Replacements in a minibinder against a BioF2-like acetyltransferase domain-containing protein

The starting design was a 63-residue minibinder that lay with its first helix across strands and a helix of the target, a BioF2-like acetyltransferase domain-containing protein. All structures and outcomes described here were predicted, and none was measured experimentally.

Target sequence: MDKSYLQCVSWANHRDRLKEPITRIGNTANEPNLFKEIDKACSNEWAFLFVAPDGFVVLRPRSQMKHEYIQVCVASCHGGDAINRYLYHIIRLAKCGRASFIEFSTARKGFNKVAPAYGWRRFCVRDGLVVWRHFLEVCKA

Starting binder sequence: MTSEREREFVFLFRKAIIYLELIEKGVKDKKEILKIIKEKLKEENERQEKLFGPSNIFKKYFK

Modelled complex:
Amino acid sequence: MDKSYLQCVSWANHRDRLKEPITRIGNTANEPNLFKEIDKACSNEWAFLFVAPDGFVVLRPRSQMKHEYIQVCVASCHGGDAINRYLYHIIRLAKCGRASFIEFSTARKGFNKVAPAYGWRRFCVRDGLVVWRHFLEVCKA
Amino acid sequence: MTSEREREFVFLFRKAIIYLELIEKGVKDKKEILKIIKEKLKEENERQEKLFGPSNIFKKYFK
């Protein structure tokens, strides 16, 4: 994998340029507070910004009901389908951190057509968005 | 705003990010990797201690 594809960067150095694109993503998904919530999480170092030449992703490690997982808070790239474009790198990070699964929510109507090819499973509907999970393989000793 | 279990997971995820960056840069010496990880995590540990007090959860990462 190209080592420059996703790189963790300082939120402070990028937040001003990312405010407009994240706000647009939030408005499109009827999540008007998206930038505010991401800014809070990244500024407190609960979440992490990764950038690529063609886009970005914000990952937030979560623990709920004794399951550790990686929440994809936002993903965007030129050409679309950022979640799947960056999936390999996200899986690599999540496995190294010992997460059980990756989770994201989307209003994208066509995602159920591409989800099986990339290993996503539908989990539920939350706040009008379909929640998808990608379960990570567990190596047994 | 997050549980202690989640705070430990965030800390471990940060360690994973740093570890993978060092591997991609070609650093191979485990002692050097651990030293760099400790230095980069020092500020975060100090922030956690100010917010939540000293914690036995994190001390194993700074030995």
């Amino acid at each position: 994998m190209d080592k420059s594809y996703l790189q963790c960067v300082s939120w402070a150095n990028h937040r001003d340029r990312l405010k407009e694109p994240i706000t647009r993503i939030g408005n499109t998904a009827n999540e008007p507070n998206l930038f505010k919530e991401i800014d809070k999480a990244c500024s407190n170092e609960w979440a992490f910004l990764f950038v690529a030449p063609d886009g970005f992703v914000v990952l937030r490690p979560r623990s709920q009901m004794k399951h550790e997982y990686i929440q994809v808070c936002v993903a965007s790239c030129h050409g679309g389908d950022a979640i799947n474009r960056y999936l390999y790198h996200i899986i690599r990070l999540a496995k190294c951190g010992r997460a059980s699964f990756i989770e994201f929510s989307t209003a994208r109507k066509g995602f159920n057509k591409v989800a099986p090819a990339y290993g996503w499973r539908r989990f539920c509907v939350r706040d009008g968005l379909v929640v998808w999970r990608h379960f990570l393989e567990v190596c047994k000793a | 705003m997050t549980s202690e279990r989640e705070r430990e997971f965030v800390f471990l995820f940060r360690k994973a990010i740093i570890y993978l960056e060092l591997i991609e840069k070609g650093v191979k010496d485990k002692k050097e990797i651990l030293k760099i990880i400790k230095e980069k995590l020092k500020e975060e540990n100090e922030r956690q201690e100010k917010l939540f007090g000293p914690s036995n959860i994190f001390k194993k990462y700074f030995k």

Binder F9, V10, F13 and I17 covered a largely hydrophobic patch that included target F48, F50, P61 and I70, while binder A16, Y19 and L20 rested against target C96. Binder R5, E6, R14 and E24 formed salt bridges with target E68, R62, E45 and R92, respectively. Each variant was made from the running best, initially this design, and all replacements were in the binder.

The F9L variant was predicted to bind the target worse. In the first helix, F9 had contacted target P61, R62, E68, Y69, I70 and A99, whereas leucine reached only R62, S63 and E68. The smaller side chain probably could not fill the space occupied by the ring.

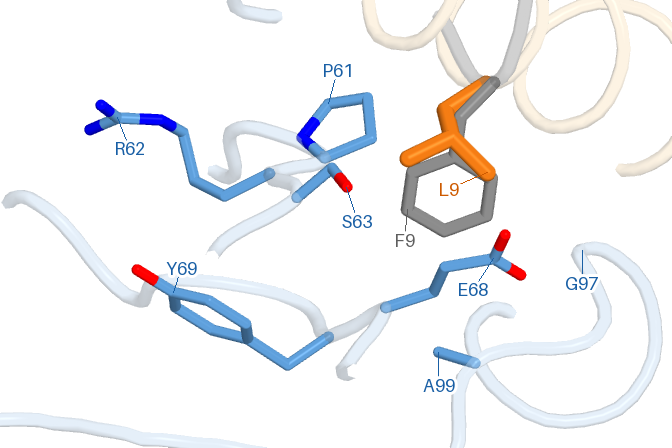
F9L is shown near target P61, R62, E68 and Y69, with the old side chain gray, the new one orange and target residues blue. The close-ups each come from a single predicted structure, whose polar contacts are dashed; the text follows the consensus of the predictions, so the two can differ.

Modeled together, the first-helix replacements E6M and Y19W appeared to leave binding essentially unaffected. Methionine gave up the salt bridge to target R62 and the hydrogen bond to the target S63 backbone, and tryptophan only grazed target C96. New contacts of binder I17 with target L93 and binder F52 with target W46 may have compensated. Neither replacement was kept.

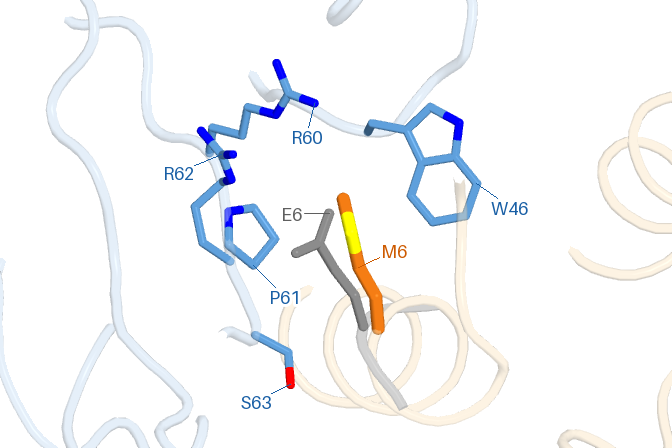
E6M is shown near target W46, R62 and S63.

In comparison to the running best, the binder carrying I37V showed no appreciable change in predicted affinity. Neither side chain at this second-helix position made lasting contact with the target, and I37 was retained.

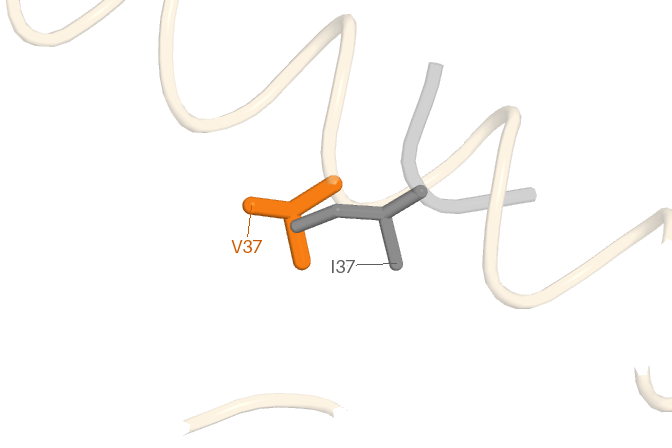
I37V is shown, with no target residue close enough to be drawn.

For the variant with E6D and A16L, predicted affinity fell sharply. No reliable binding pose emerged, so contacts could not explain the loss. The shorter aspartate might have fallen short of target R62, or leucine might have crowded target C96, where alanine had fitted.

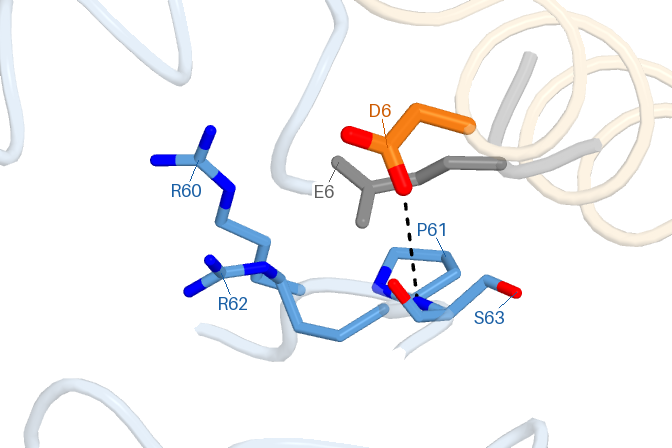
E6D is shown near target R60, P61, R62 and S63.

The variant combining F9L and R47M behaved in the model as a compromised binder. L9 again lost target P61, Y69, I70 and A99, while methionine in the second helix gave up only marginal contacts with target N44 and E45. Since F9L had been unfavorable alone, it could have accounted for this result.

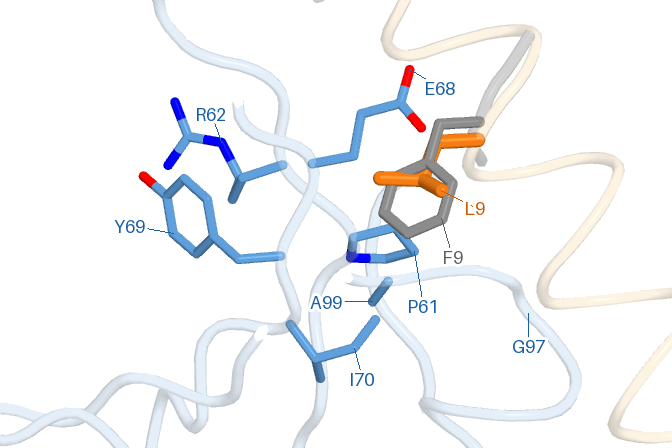
F9L is shown near target P61, R62, E68 and I70.

With F9Y and L20A, the computed association was weaker than in the running best. Tyrosine kept target P61, E68 and I70 and gained G97, but lost R62, Y69 and A99, perhaps because its hydroxyl displaced the ring. Farther along the helix, alanine lacked the packing of binder L20 against target R92, L93 and C96. Binder F13 also lost target L59, and either replacement could have been responsible.

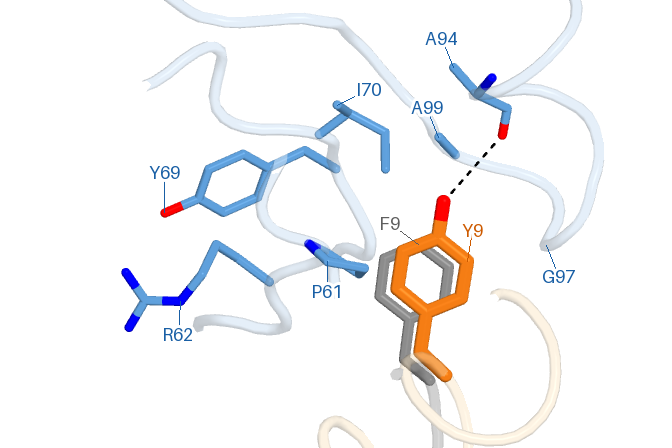
F9Y is shown near target P61, I70, G97 and A99.

The prediction for R5L with V10I was poorer binding. R5 had paired with target E68 and hydrogen-bonded to target S63 and the K66 backbone. The binder now sat differently, with L5 against target L6, C8, F50 and L93, and binder I10 against target C96. Losing the polar anchor may have allowed the shift, although its effect was not isolated.

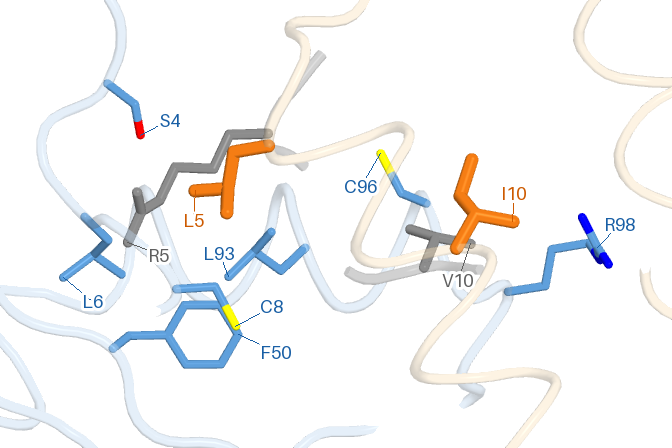
R5L and V10I are shown near target L6, C8, F50, L93 and C96, with the old binder laid onto the new pose.

When E24A was modeled, it appeared to leave binding about the same, and it was not kept. Glutamate, late in the first helix, had contacted target K3 and paired with target R92, whereas alanine merely brushed target S4. This peripheral salt bridge probably contributed little, as is common where water competes for the charges.

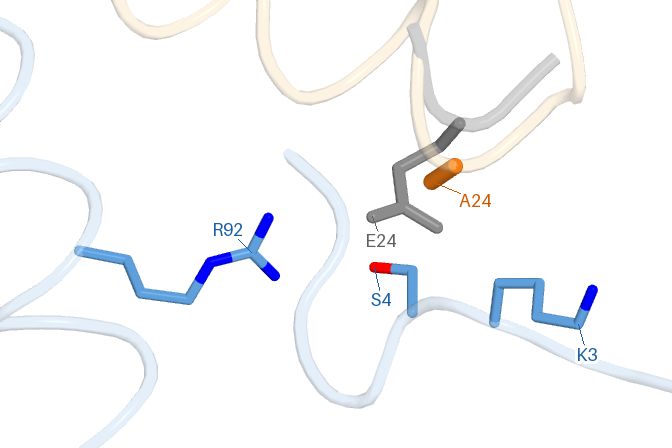
E24A is shown near target K3, S4 and R92.

Compared with the running best, the binder carrying R5W and A16M showed a large loss of predicted affinity. It could not be placed on the target with confidence. Tryptophan lacked the charge to pair with target E68, and methionine may have been too bulky beside target C96, but both explanations remained conjectural.

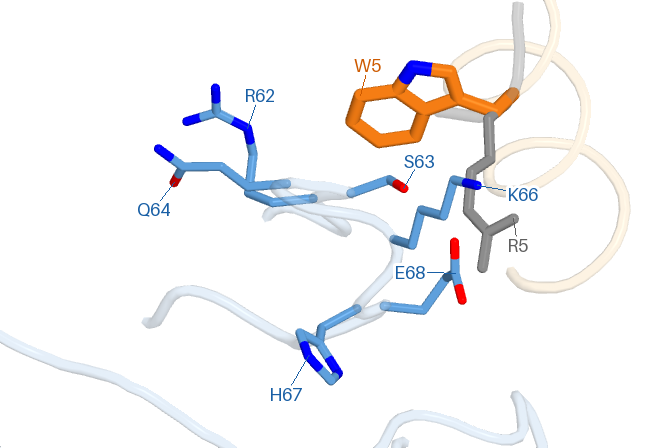
R5W is shown near target S63, K66 and E68, with the variant laid onto the earlier design's pose.

For the variant with T2I and E6L, predicted affinity rose. In the N-terminal loop, T2 had made no persistent contact, whereas isoleucine packed against target W46, as binder F52 now did too. Binder L6 stayed against target R62 and S63 without the former polar bonds. Hydrophobic cover for the tryptophan plausibly outweighed that loss, and this variant became the running best.

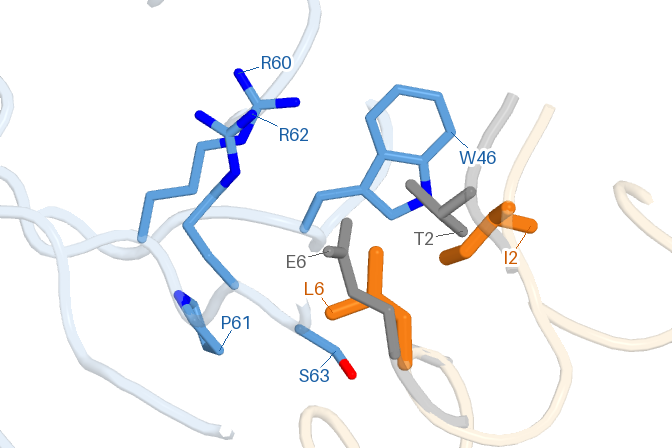
E6L and T2I are shown near target W46, R62 and S63.

The variant with L6E and K35R behaved computationally as an improved binder. The restored glutamate regained its salt bridge to target R62 and its hydrogen bond to the S63 backbone, and binder R5 packed against target S63 again. Position 35, in the second helix, stayed clear of the interface, so E6 was the likelier contributor. Both replacements were carried forward alongside I2.

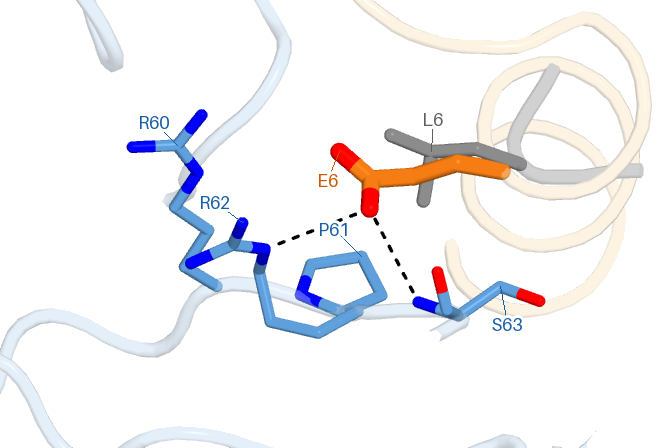
L6E is shown near target R60, P61, R62 and S63.

With R5K and Q48L, the modeled association was much weaker than in the running best. No dependable pose was available to explain it. Lysine kept the charge but lacked the guanidinium group with which arginine can bond several partners, and the leucine side chain could not reproduce the hydrogen bond from second-helix Q48 to the target N44 backbone.

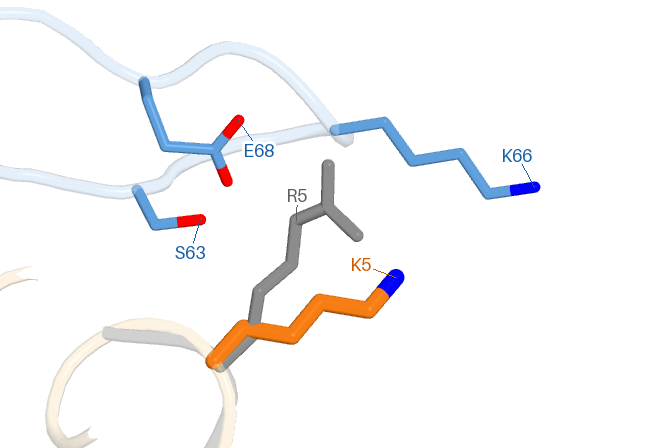
R5K is shown near target S63, K66 and E68, with the variant laid onto the earlier design's pose.

The variant with F9I and I17F was predicted to bind far worse. Binder I9 lost target Y69, I70 and A99, while binder F17 kept the same partners, target C8, F48 and F50. Binder R5 no longer packed against target K66, and binder E6 lost its packing against target R62 and its bond to the S63 backbone. The altered shapes may have unseated this end of the helix.

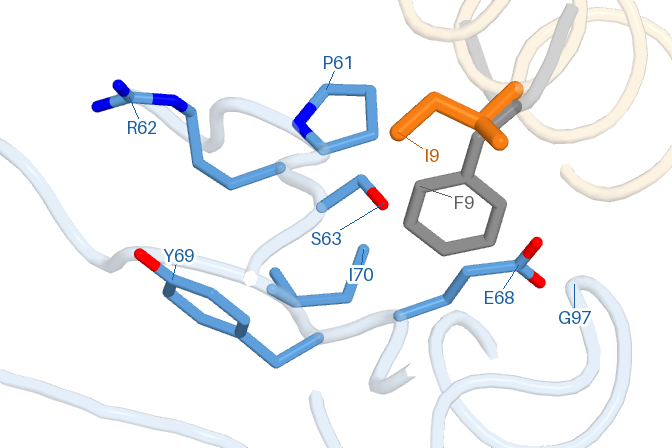
F9I is shown near target P61, R62, E68, Y69 and I70.

Modeled alone, L51R appeared to enhance binding. Leucine at this second-helix position had no stable partner on the target, whereas arginine hydrogen-bonded to the backbone of target S43 and to N44, against which it also packed. A long hydrogen-bond donor seemed to suit this polar edge, and R51 entered the running best.

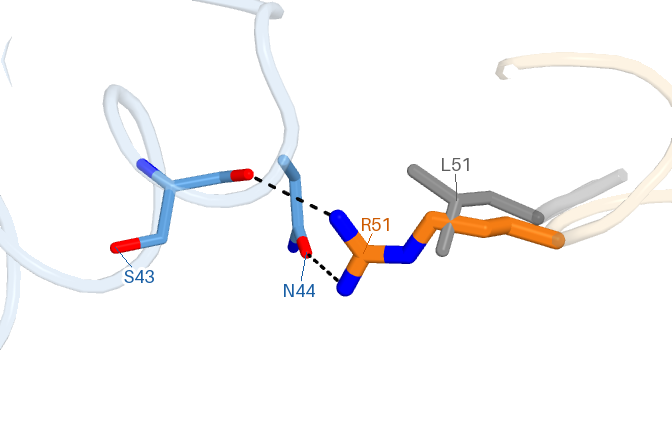
L51R is shown near target S43 and N44.

Relative to the running best, the binder carrying E6H and R47H showed a large loss of computed affinity. Binder H6 bonded to the target P61 backbone but lost the R62 salt bridge and the S63 backbone bond. Binder R47 had by then formed a salt bridge with target E45, which histidine reduced to a hydrogen bond. Binder Q48 switched from target N44 to E45, and binder F52 lost N44. Histidine, being mostly uncharged, probably substituted poorly in these ion pairs.

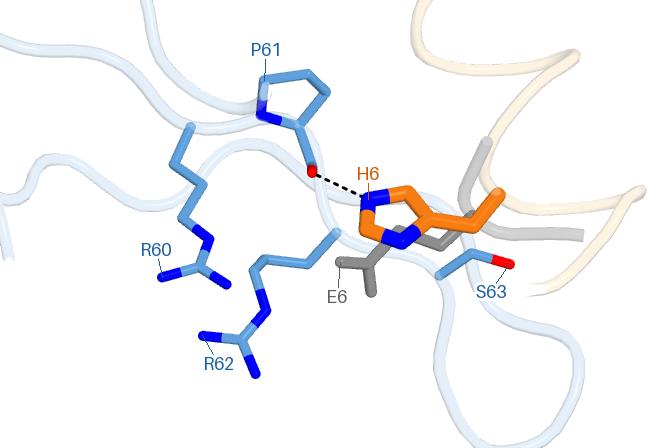
E6H is shown near target P61, R62 and S63.

For the R51F variant, predicted affinity fell steeply. Phenylalanine lost the hydrogen bonds to target S43 and N44 and found no other partner, although binder Y19 gained contact with target C96. The nonpolar ring was presumably ill suited to this polar site.

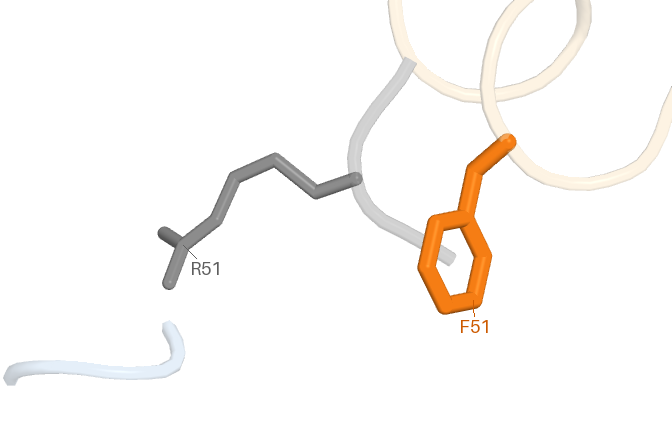
R51F is shown with the old binder laid onto the new pose and no target residue close enough to be drawn.

Variant R51K behaved in the model as roughly equivalent to the running best, and R51 was retained. Lysine kept a hydrogen bond to target N44 but not to the S43 backbone. Taken with leucine and phenylalanine, this suggested that a long, positively charged donor reaching N44 was sufficient.

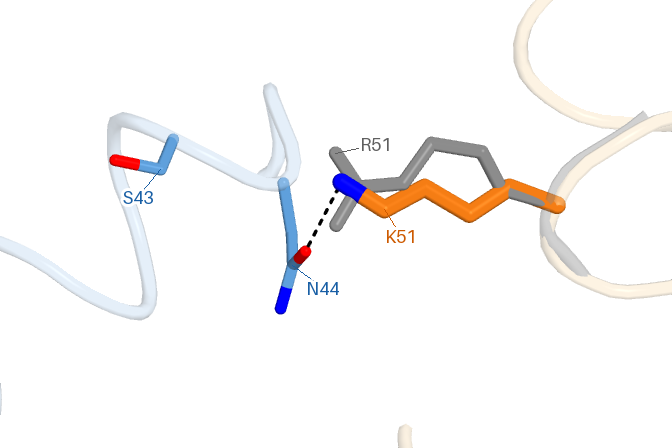
R51K is shown near target S43 and N44.

The best design overall differed from the start by T2I, K35R and L51R. It was predicted to bind far better than the starting design, and its interface was modeled with confidence.

Final binder sequence: MISEREREFVFLFRKAIIYLELIEKGVKDKKEILRIIKEKLKEENERQEKRFGPSNIFKKYFK

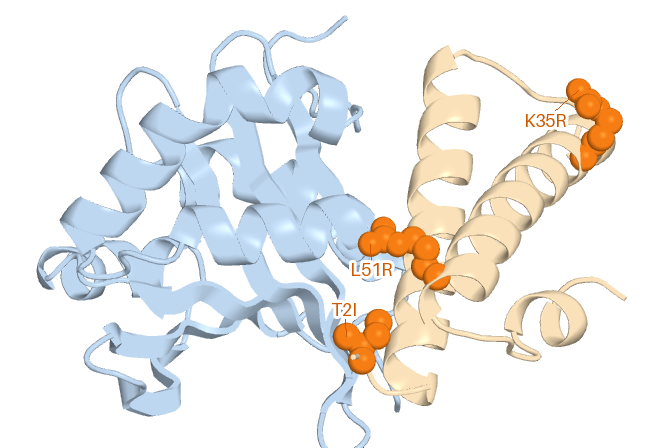
The final complex is shown with the target pale blue, the binder pale orange and side chains that differ from the start as orange spheres.

The predictions favored a binder whose first helix presented a hydrophobic face of F9, V10, F13, I17 and L20 to the target strands and to target L93 and C96. Phenylalanine was preferred at position 9, where every variant carrying leucine, isoleucine or tyrosine fared worse. Around this core, the favored design paired binder R5 with target E68, binder E6 with target R62, and binder R14 and R47 with target E45. It also set a hydrophobic residue at position 2 against target W46, and either arginine or lysine at position 51 served to reach target N44. Binder positions 24 and 37 tolerated the replacements tried. The predictions argued against nonpolar residues at position 51 and, less conclusively because these changes came in pairs, against replacing R5 or Q48, enlarging A16, shortening L20, or placing aspartate or histidine at position 6.